# Fitting a helical minibinder to an Imm33 domain protein

The surface this binder covers is a patch of strands and loops on a bacterial Imm33 domain-containing immunity protein. Hydrophobic side chains sit there among many acidic ones, and the 93-residue minibinder lays its second helix across them.

Target sequence: MAKKIFKLSADEIVSFVPGYGGCIASDRITVDGAPVGYMYRDAPFRPEDSGWCFLAGDEDEAYMADETKHEVYDVNTIANYDPDIVPFLDAEEGSHFARDEDGIFQPVEEDDEEEGDD

Starting binder: SEELTKEFKKALKYLLREAKEQGKSSPSFKRKLRRRFLRIVLFAFAEIGFKSVNEYAEYLKKNGKSSKQFMKKLWKDIKELAKEFGIELPEDQ

In silico complex, binder last:
Amino acid sequence: MAKKIFKLSADEIVSFVPGYGGCIASDRITVDGAPVGYMYRDAPFRPEDSGWCFLAGDEDEAYMADETKHEVYDVNTIANYDPDIVPFLDAEEGSHFARDEDGIFQPVEEDDEEEGDD
Amino acid sequence: SEELTKEFKKALKYLLREAKEQGKSSPSFKRKLRRRFLRIVLFAFAEIGFKSVNEYAEYLKKNGKSSKQFMKKLWKDIKELAKEFGIELPEDQ
């Protein structure tokens, strides 16, 4: 089967930040090799769910809605793909981060339903 | 599975109750709600041993079952439950 070829193989993943739990990440990161460009932490609904979601930041609405374009990973796996997420992993539920013009993650606001949705 | 359905419905009902209490109905709010449901669905598949919808779909195909029918029924059930709370979910086409 050649539908998805992941950028990193299982033997390239090292135990780096174990114990954060599972997360969702888009294929833009793990298949296409884009760096994480947007990340946020939702409320976990199970102990195994860290609440984290990692995106390249260029996913359009159709990509975001397509359940076949997203998978569950250990947070450690995504940290192997992009170590820049590591300093933020203890952030509170509801935290959102995007890279600034220098490529550094900064806290951002979730789009407000009144202001950000013109 | 039956366990997936029960735990899934509990999480979905909780989220729908919160959404009903907020009283919001904007397209932006409904898209955010739809994305939160997607996360719940993906973690439900992970709990039964599948890390993705694709992986579960292939399992169904190898066992002579239709993944299309399964997904259609799943989303139909989600939409029907949301209607009980007065919420029309956006079409995911």

Nothing here is measured: the structures are computed, and each change in binding reflects how a model rates that mutant's interface. Every mutant is built on, and compared with, the baseline, the best design so far.

## Helix 2 and the segments beyond it

The first mutant pairs Arg39 to Met with Glu47 to Asn, both in the binder's helix 2. Arg39 rests on the target's Ile24, and Glu47 forms a salt bridge with the target's Arg46. Per the model, the pair probably lowers affinity sharply. No reliable pose emerges. Lost charge pairing is a plausible cause, though either edit could be responsible.

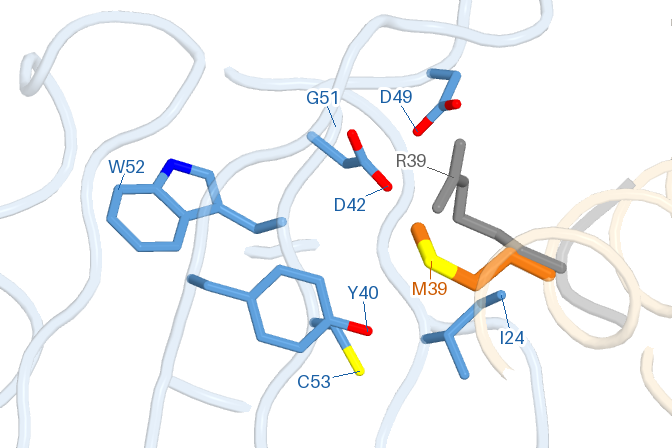
Arg39 to Met near the target's Ile24, Asp42 and Asp49, with the old side chain gray, the new one orange and target residues blue. In every panel, a dashed line is a polar contact in that particular model; the text goes by what most predictions agree on, which may be fewer bonds.

Next come Ala46 to Ile in helix 2 and Met71 to Lys in helix 4. Ala46 has no steady partner, while Met71 lies against the target's Glu67. The result is a looser predicted binder, with an uncertain placement. Offering that glutamate a lysine is evidently not enough in this combination.

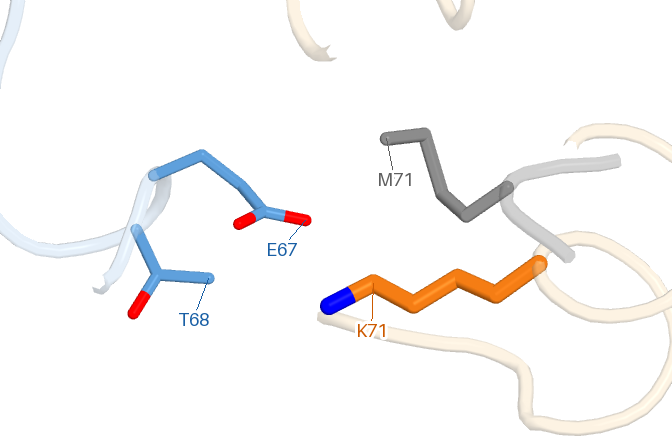
Met71 to Lys, laid onto the baseline's pose, beside the target's Glu67 and Thr68.

Leu42 to Met changes a helix 2 residue nestled against the target's Ile24 and His70. This mutant loses to the baseline on predicted affinity, and the model cannot settle on a pose. Both side chains are hydrophobic, so leucine's branched shape may be what suits the site.

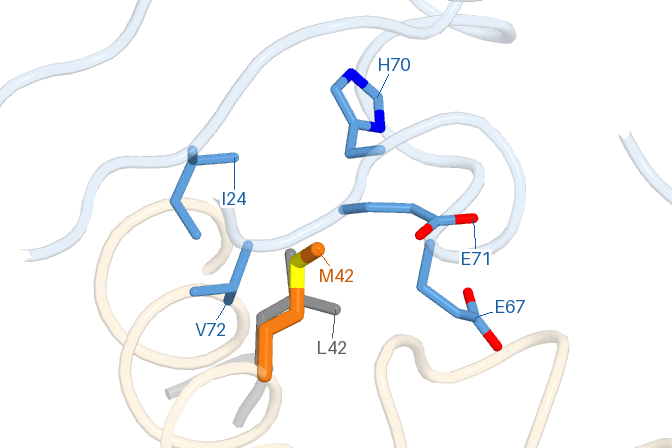
Leu42 to Met among the target's Ile24, His70 and Val72.

In helix 3, Val53 to Lys replaces a side chain touching the target's Glu67. The edit is predicted to disfavor binding and leaves no dependable pose. A compact valine may fit this spot better than a long, flexible lysine, despite the nearby negative charge.

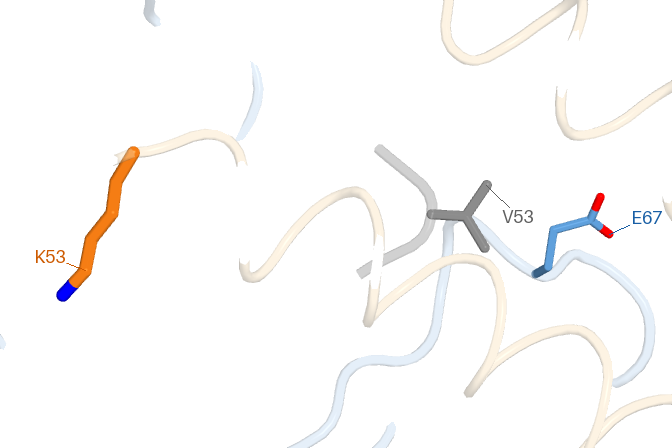
Val53 to Lys, overlaid on the baseline's pose, next to the target's Glu67.

Lys51 to Tyr alters a loop residue that only grazes the target's Glu71 and Val72. The computed consequence for complex formation is a loss. The docking becomes uncertain, and such faint original contacts do not explain why.

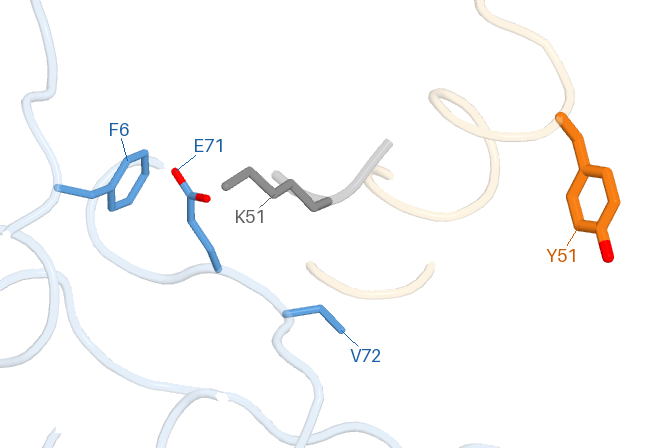
Lys51 to Tyr, placed on the baseline's pose, with the target's Phe6, Glu71 and Val72.

## The charged residues of helix 2

Lys32 to Ala comes with Arg39 to Gln. Lys32 forms a salt bridge with the target's Glu110, and Arg39 leans on the target's Ile24. The model suggests that the pair reduces affinity, and it offers no trustworthy pose. Removing two positive charges may weaken attraction to this acidic surface.

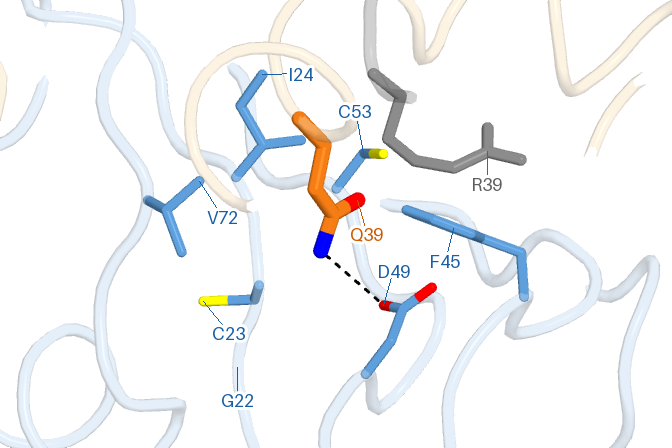
Arg39 to Gln near the target's Ile24, Phe45 and Asp49.

Arg35 to Ile and Glu47 to Leu swap charged residues for hydrophobic ones. Arg35 touches the target's Met64, and Glu47 pairs with the target's Arg46. The mutant is a much looser predicted binder, without a clear placement. Both mutants lacking Glu47 fare very poorly, which hints that its salt bridge matters, but each carries a second edit. The starting design remains the baseline.

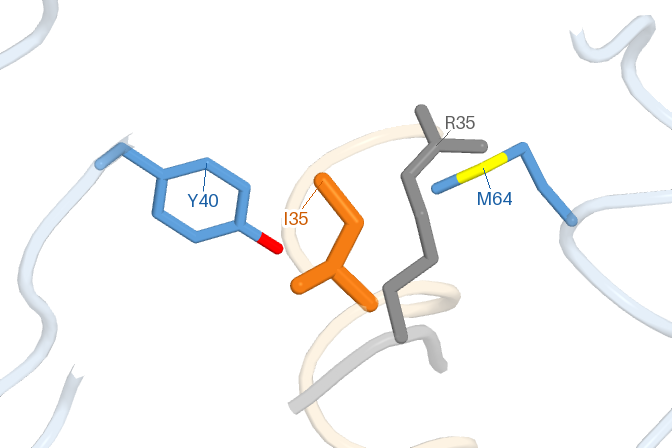
Arg35 to Ile, superimposed on the baseline's pose, near the target's Tyr40 and Met64.

## Around the target's Phe45 and Glu110

Ile40 to Tyr changes a helix 2 residue that sits against the target's Phe45. It wins on predicted affinity by a wide margin and becomes the baseline. Tyrosine keeps that contact, but the pose shifts. In helix 1, Thr5 now hydrogen bonds to the target's Glu67, and Phe8 packs against the same glutamate. The binder's Arg31 trades the target's Glu61 for Asp111, while Arg35 leaves the target's Met64. The larger ring may help by reseating the whole binder.

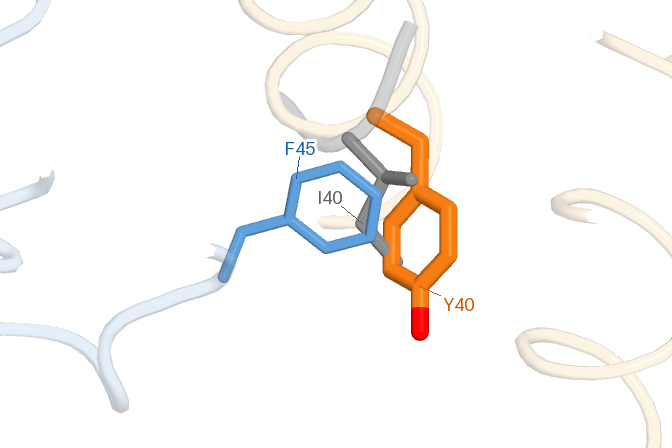
Ile40 to Tyr beside the target's Phe45.

Lys32 to Ser shortens the side chain that bridges to the target's Glu110. Its predicted influence on binding is about neutral, so the baseline keeps Lys32. Serine finds no steady partner, and the binder's Arg31 also loses its bridge to the target's Asp111. These peripheral charge pairs seem dispensable, perhaps because water competes for them.

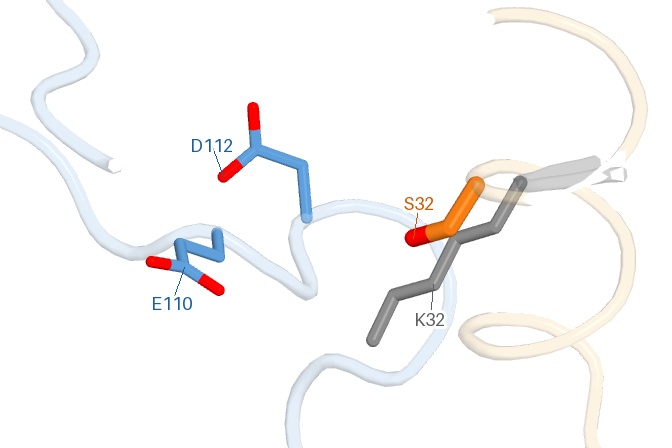
Lys32 to Ser near the target's Glu110 and Asp112.

Tyr40 to Val puts a small, branched residue in place of the ring touching the target's Phe45. The computed effect is a large loss. Valine still reaches Phe45, but the binder's Thr5 and Phe8 let go of the target's Glu67, and Arg31 returns to the target's Glu61. New contacts from the binder's Glu7 and Ala11, to the target's Arg46 and Phe45 respectively, do not compensate. Valine alone apparently cannot hold the arrangement that tyrosine supports.

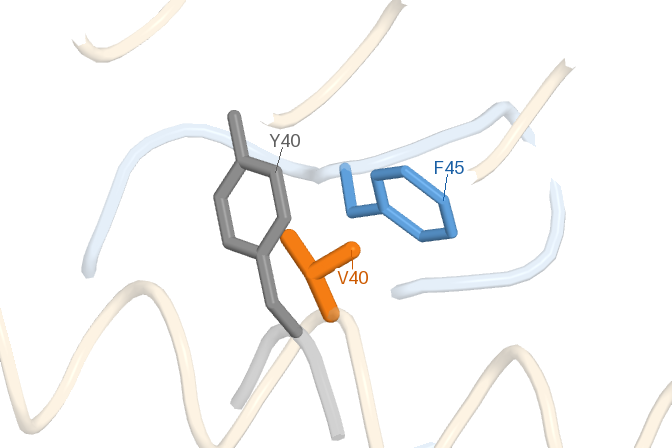
Tyr40 to Val next to the target's Phe45.

The next mutant combines Tyr40 to Val with Phe43 to Trp. Tyr40 touches the target's Phe45, and Phe43 spans the target's Gly22, Cys23, Ile24, Phe45, Asp49 and Val72. Per the model, the pair probably boosts affinity, and both edits enter the baseline.

Val40 stays on the target's Phe45. Trp43 gives up the target's Cys23 and Ile24, reaches its Arg46 and Glu48, and hydrogen bonds to its Asp49. The binder's Arg35 also gains a bridge to the target's Glu110. Since Val40 alone fares badly, the credit goes to tryptophan in this setting. Its broad ring and NH group, which phenylalanine lacks, likely suit a hydrophobic patch edged by aspartate.

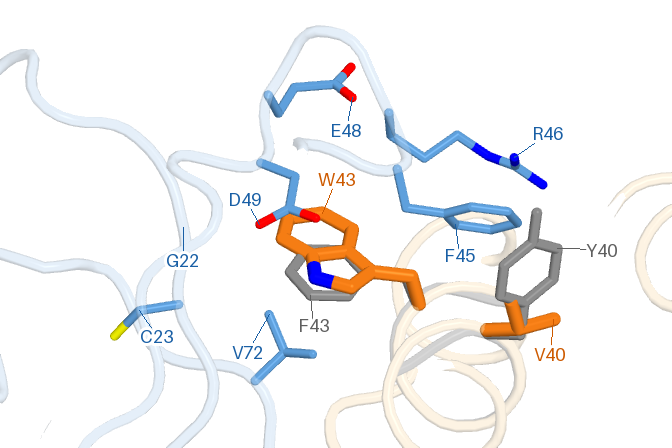
Phe43 to Trp and Tyr40 to Val, with the target's Gly22, Phe45, Arg46, Asp49 and Val72.

## Along the target's strands and acidic loops

Arg39 to Leu is paired with Leu42 to Val. In this baseline, Arg39 forms salt bridges with the target's Asp42 and Asp49, hydrogen bonds to the backbone of its Gly51 and Trp52, and packs against its Ile24 and Phase-adjacent Phe45. Leu42 rests on the target's Ile24 and His70. The result is a far looser predicted binder with no reliable pose. Leucine cannot reproduce arginine's polar network, and valine may be too short, though their effects cannot be separated.

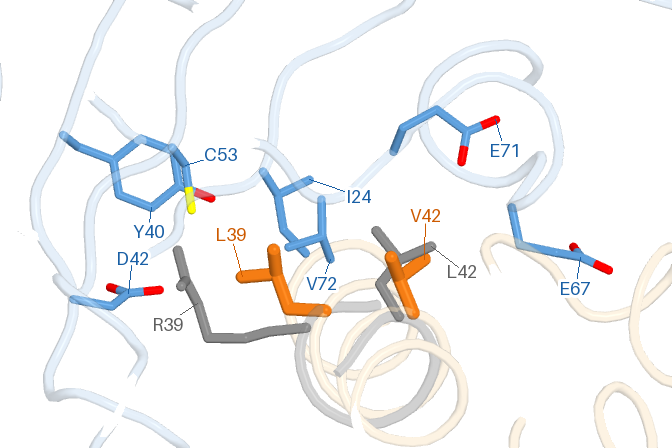
Arg39 to Leu and Leu42 to Val near the target's Ile24, Asp42 and Val72.

Leu38 to Asn changes a helix 2 residue lying against the target's Glu67 and His70. It loses heavily on predicted affinity, and its placement is unresolved. A shorter, polar side chain probably packs poorly here, and asparagine also supports helices less well than leucine.

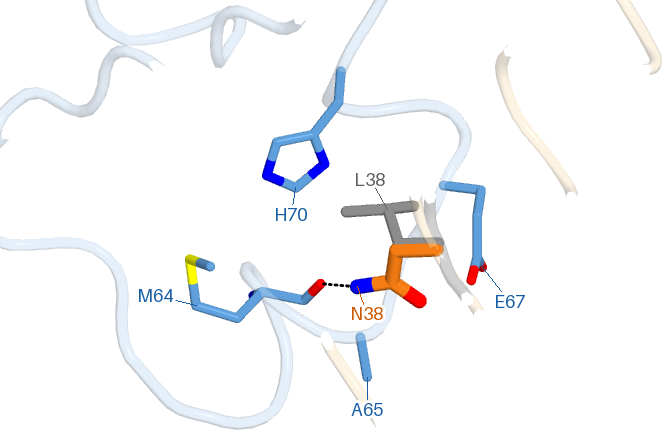
Leu38 to Asn beside the target's Met64, Glu67 and His70.

Thr5 to Ile comes with Arg36 to Pro. Thr5 hydrogen bonds to the target's Glu67, while Arg36 bridges to the target's Asp42 and bonds to the backbone of its Ala43. The pair is predicted to disfavor binding strongly, and no convincing pose remains. Neither new side chain can make those bonds, and proline may also distort helix 2.

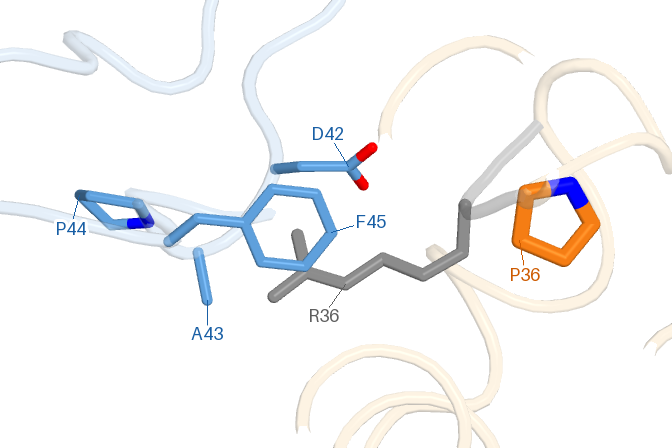
Arg36 to Pro by the target's Asp42, Ala43, Pro44 and Phe45.

## The end of helix 2, and helix 1

Ala46 to Val enlarges a binder residue that now touches the target's Val72. The computed consequence is a gain, and Val46 joins the baseline. It keeps that contact, while the binder's Arg35 loses its bridge to the target's Glu110. Slightly more hydrophobic bulk probably fills the space better. The earlier isoleucine came with another edit on a different baseline, so it sets no firm size limit.

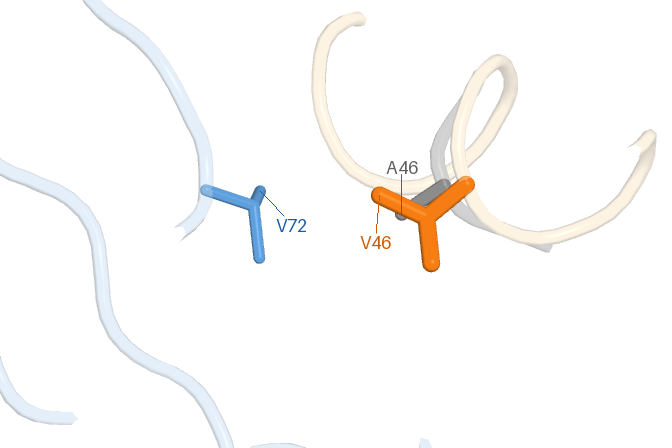
Ala46 to Val against the target's Val72.

Lys13 to Asn alters a helix 1 residue with no steady target contact. The model suggests that affinity hardly changes, so Lys13 stays. Asparagine finds no partner either, as expected for a position away from the interface.

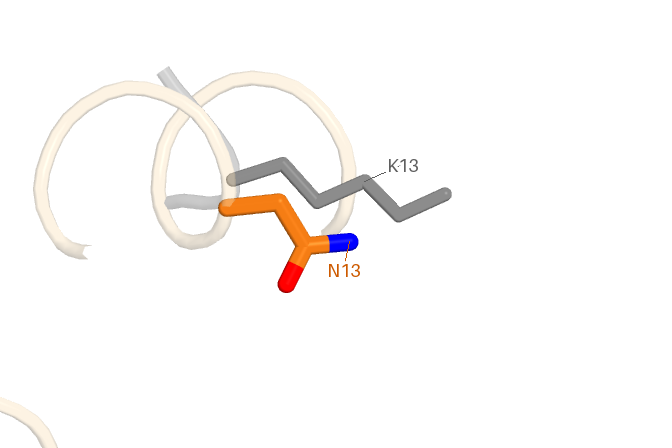
Lys13 to Asn, with no target residue close enough to draw.

## What this target wants

The best design carries Ile40 to Val, Phe43 to Trp and Ala46 to Val. It has a confidently modelled interface and is predicted to bind far better than the start.

Its sequence: SEELTKEFKKALKYLLREAKEQGKSSPSFKRKLRRRFLRVVLWAFVEIGFKSVNEYAEYLKKNGKSSKQFMKKLWKDIKELAKEFGIELPEDQ

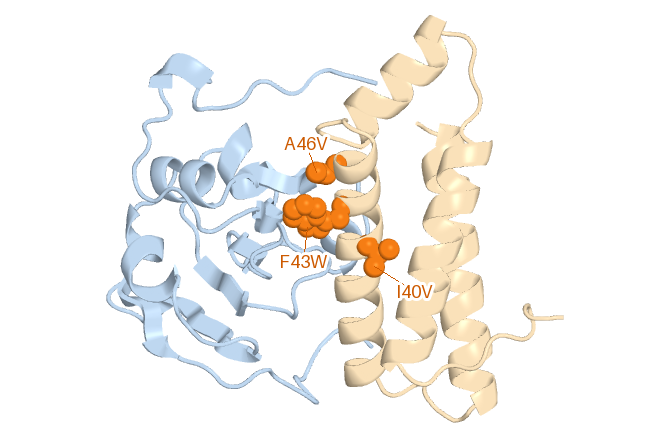
The whole final complex, with the target pale blue, the binder pale orange and side chains that differ from the start as orange spheres.

The predictions favor an interface carried by helix 2. They favor leucines at binder positions 38 and 42 against the target's His70, tryptophan at 43 beside its Phe45 and Asp49, and valine at 46 on its Val72. Position 40 depends on its neighbor: tyrosine does well with Phe43, while valine does well once Trp43 is present.

Around this core, the predictions favor keeping the binder's Arg36 and Arg39 facing the target's aspartates and Glu47 facing its Arg46, although these were only changed in paired edits. The binder's Lys13 and Lys32 look tolerant of change. The edits to avoid are asparagine at 38, methionine at 42, tyrosine at 51, lysine at 53 and, on general chemical grounds, proline within helix 2.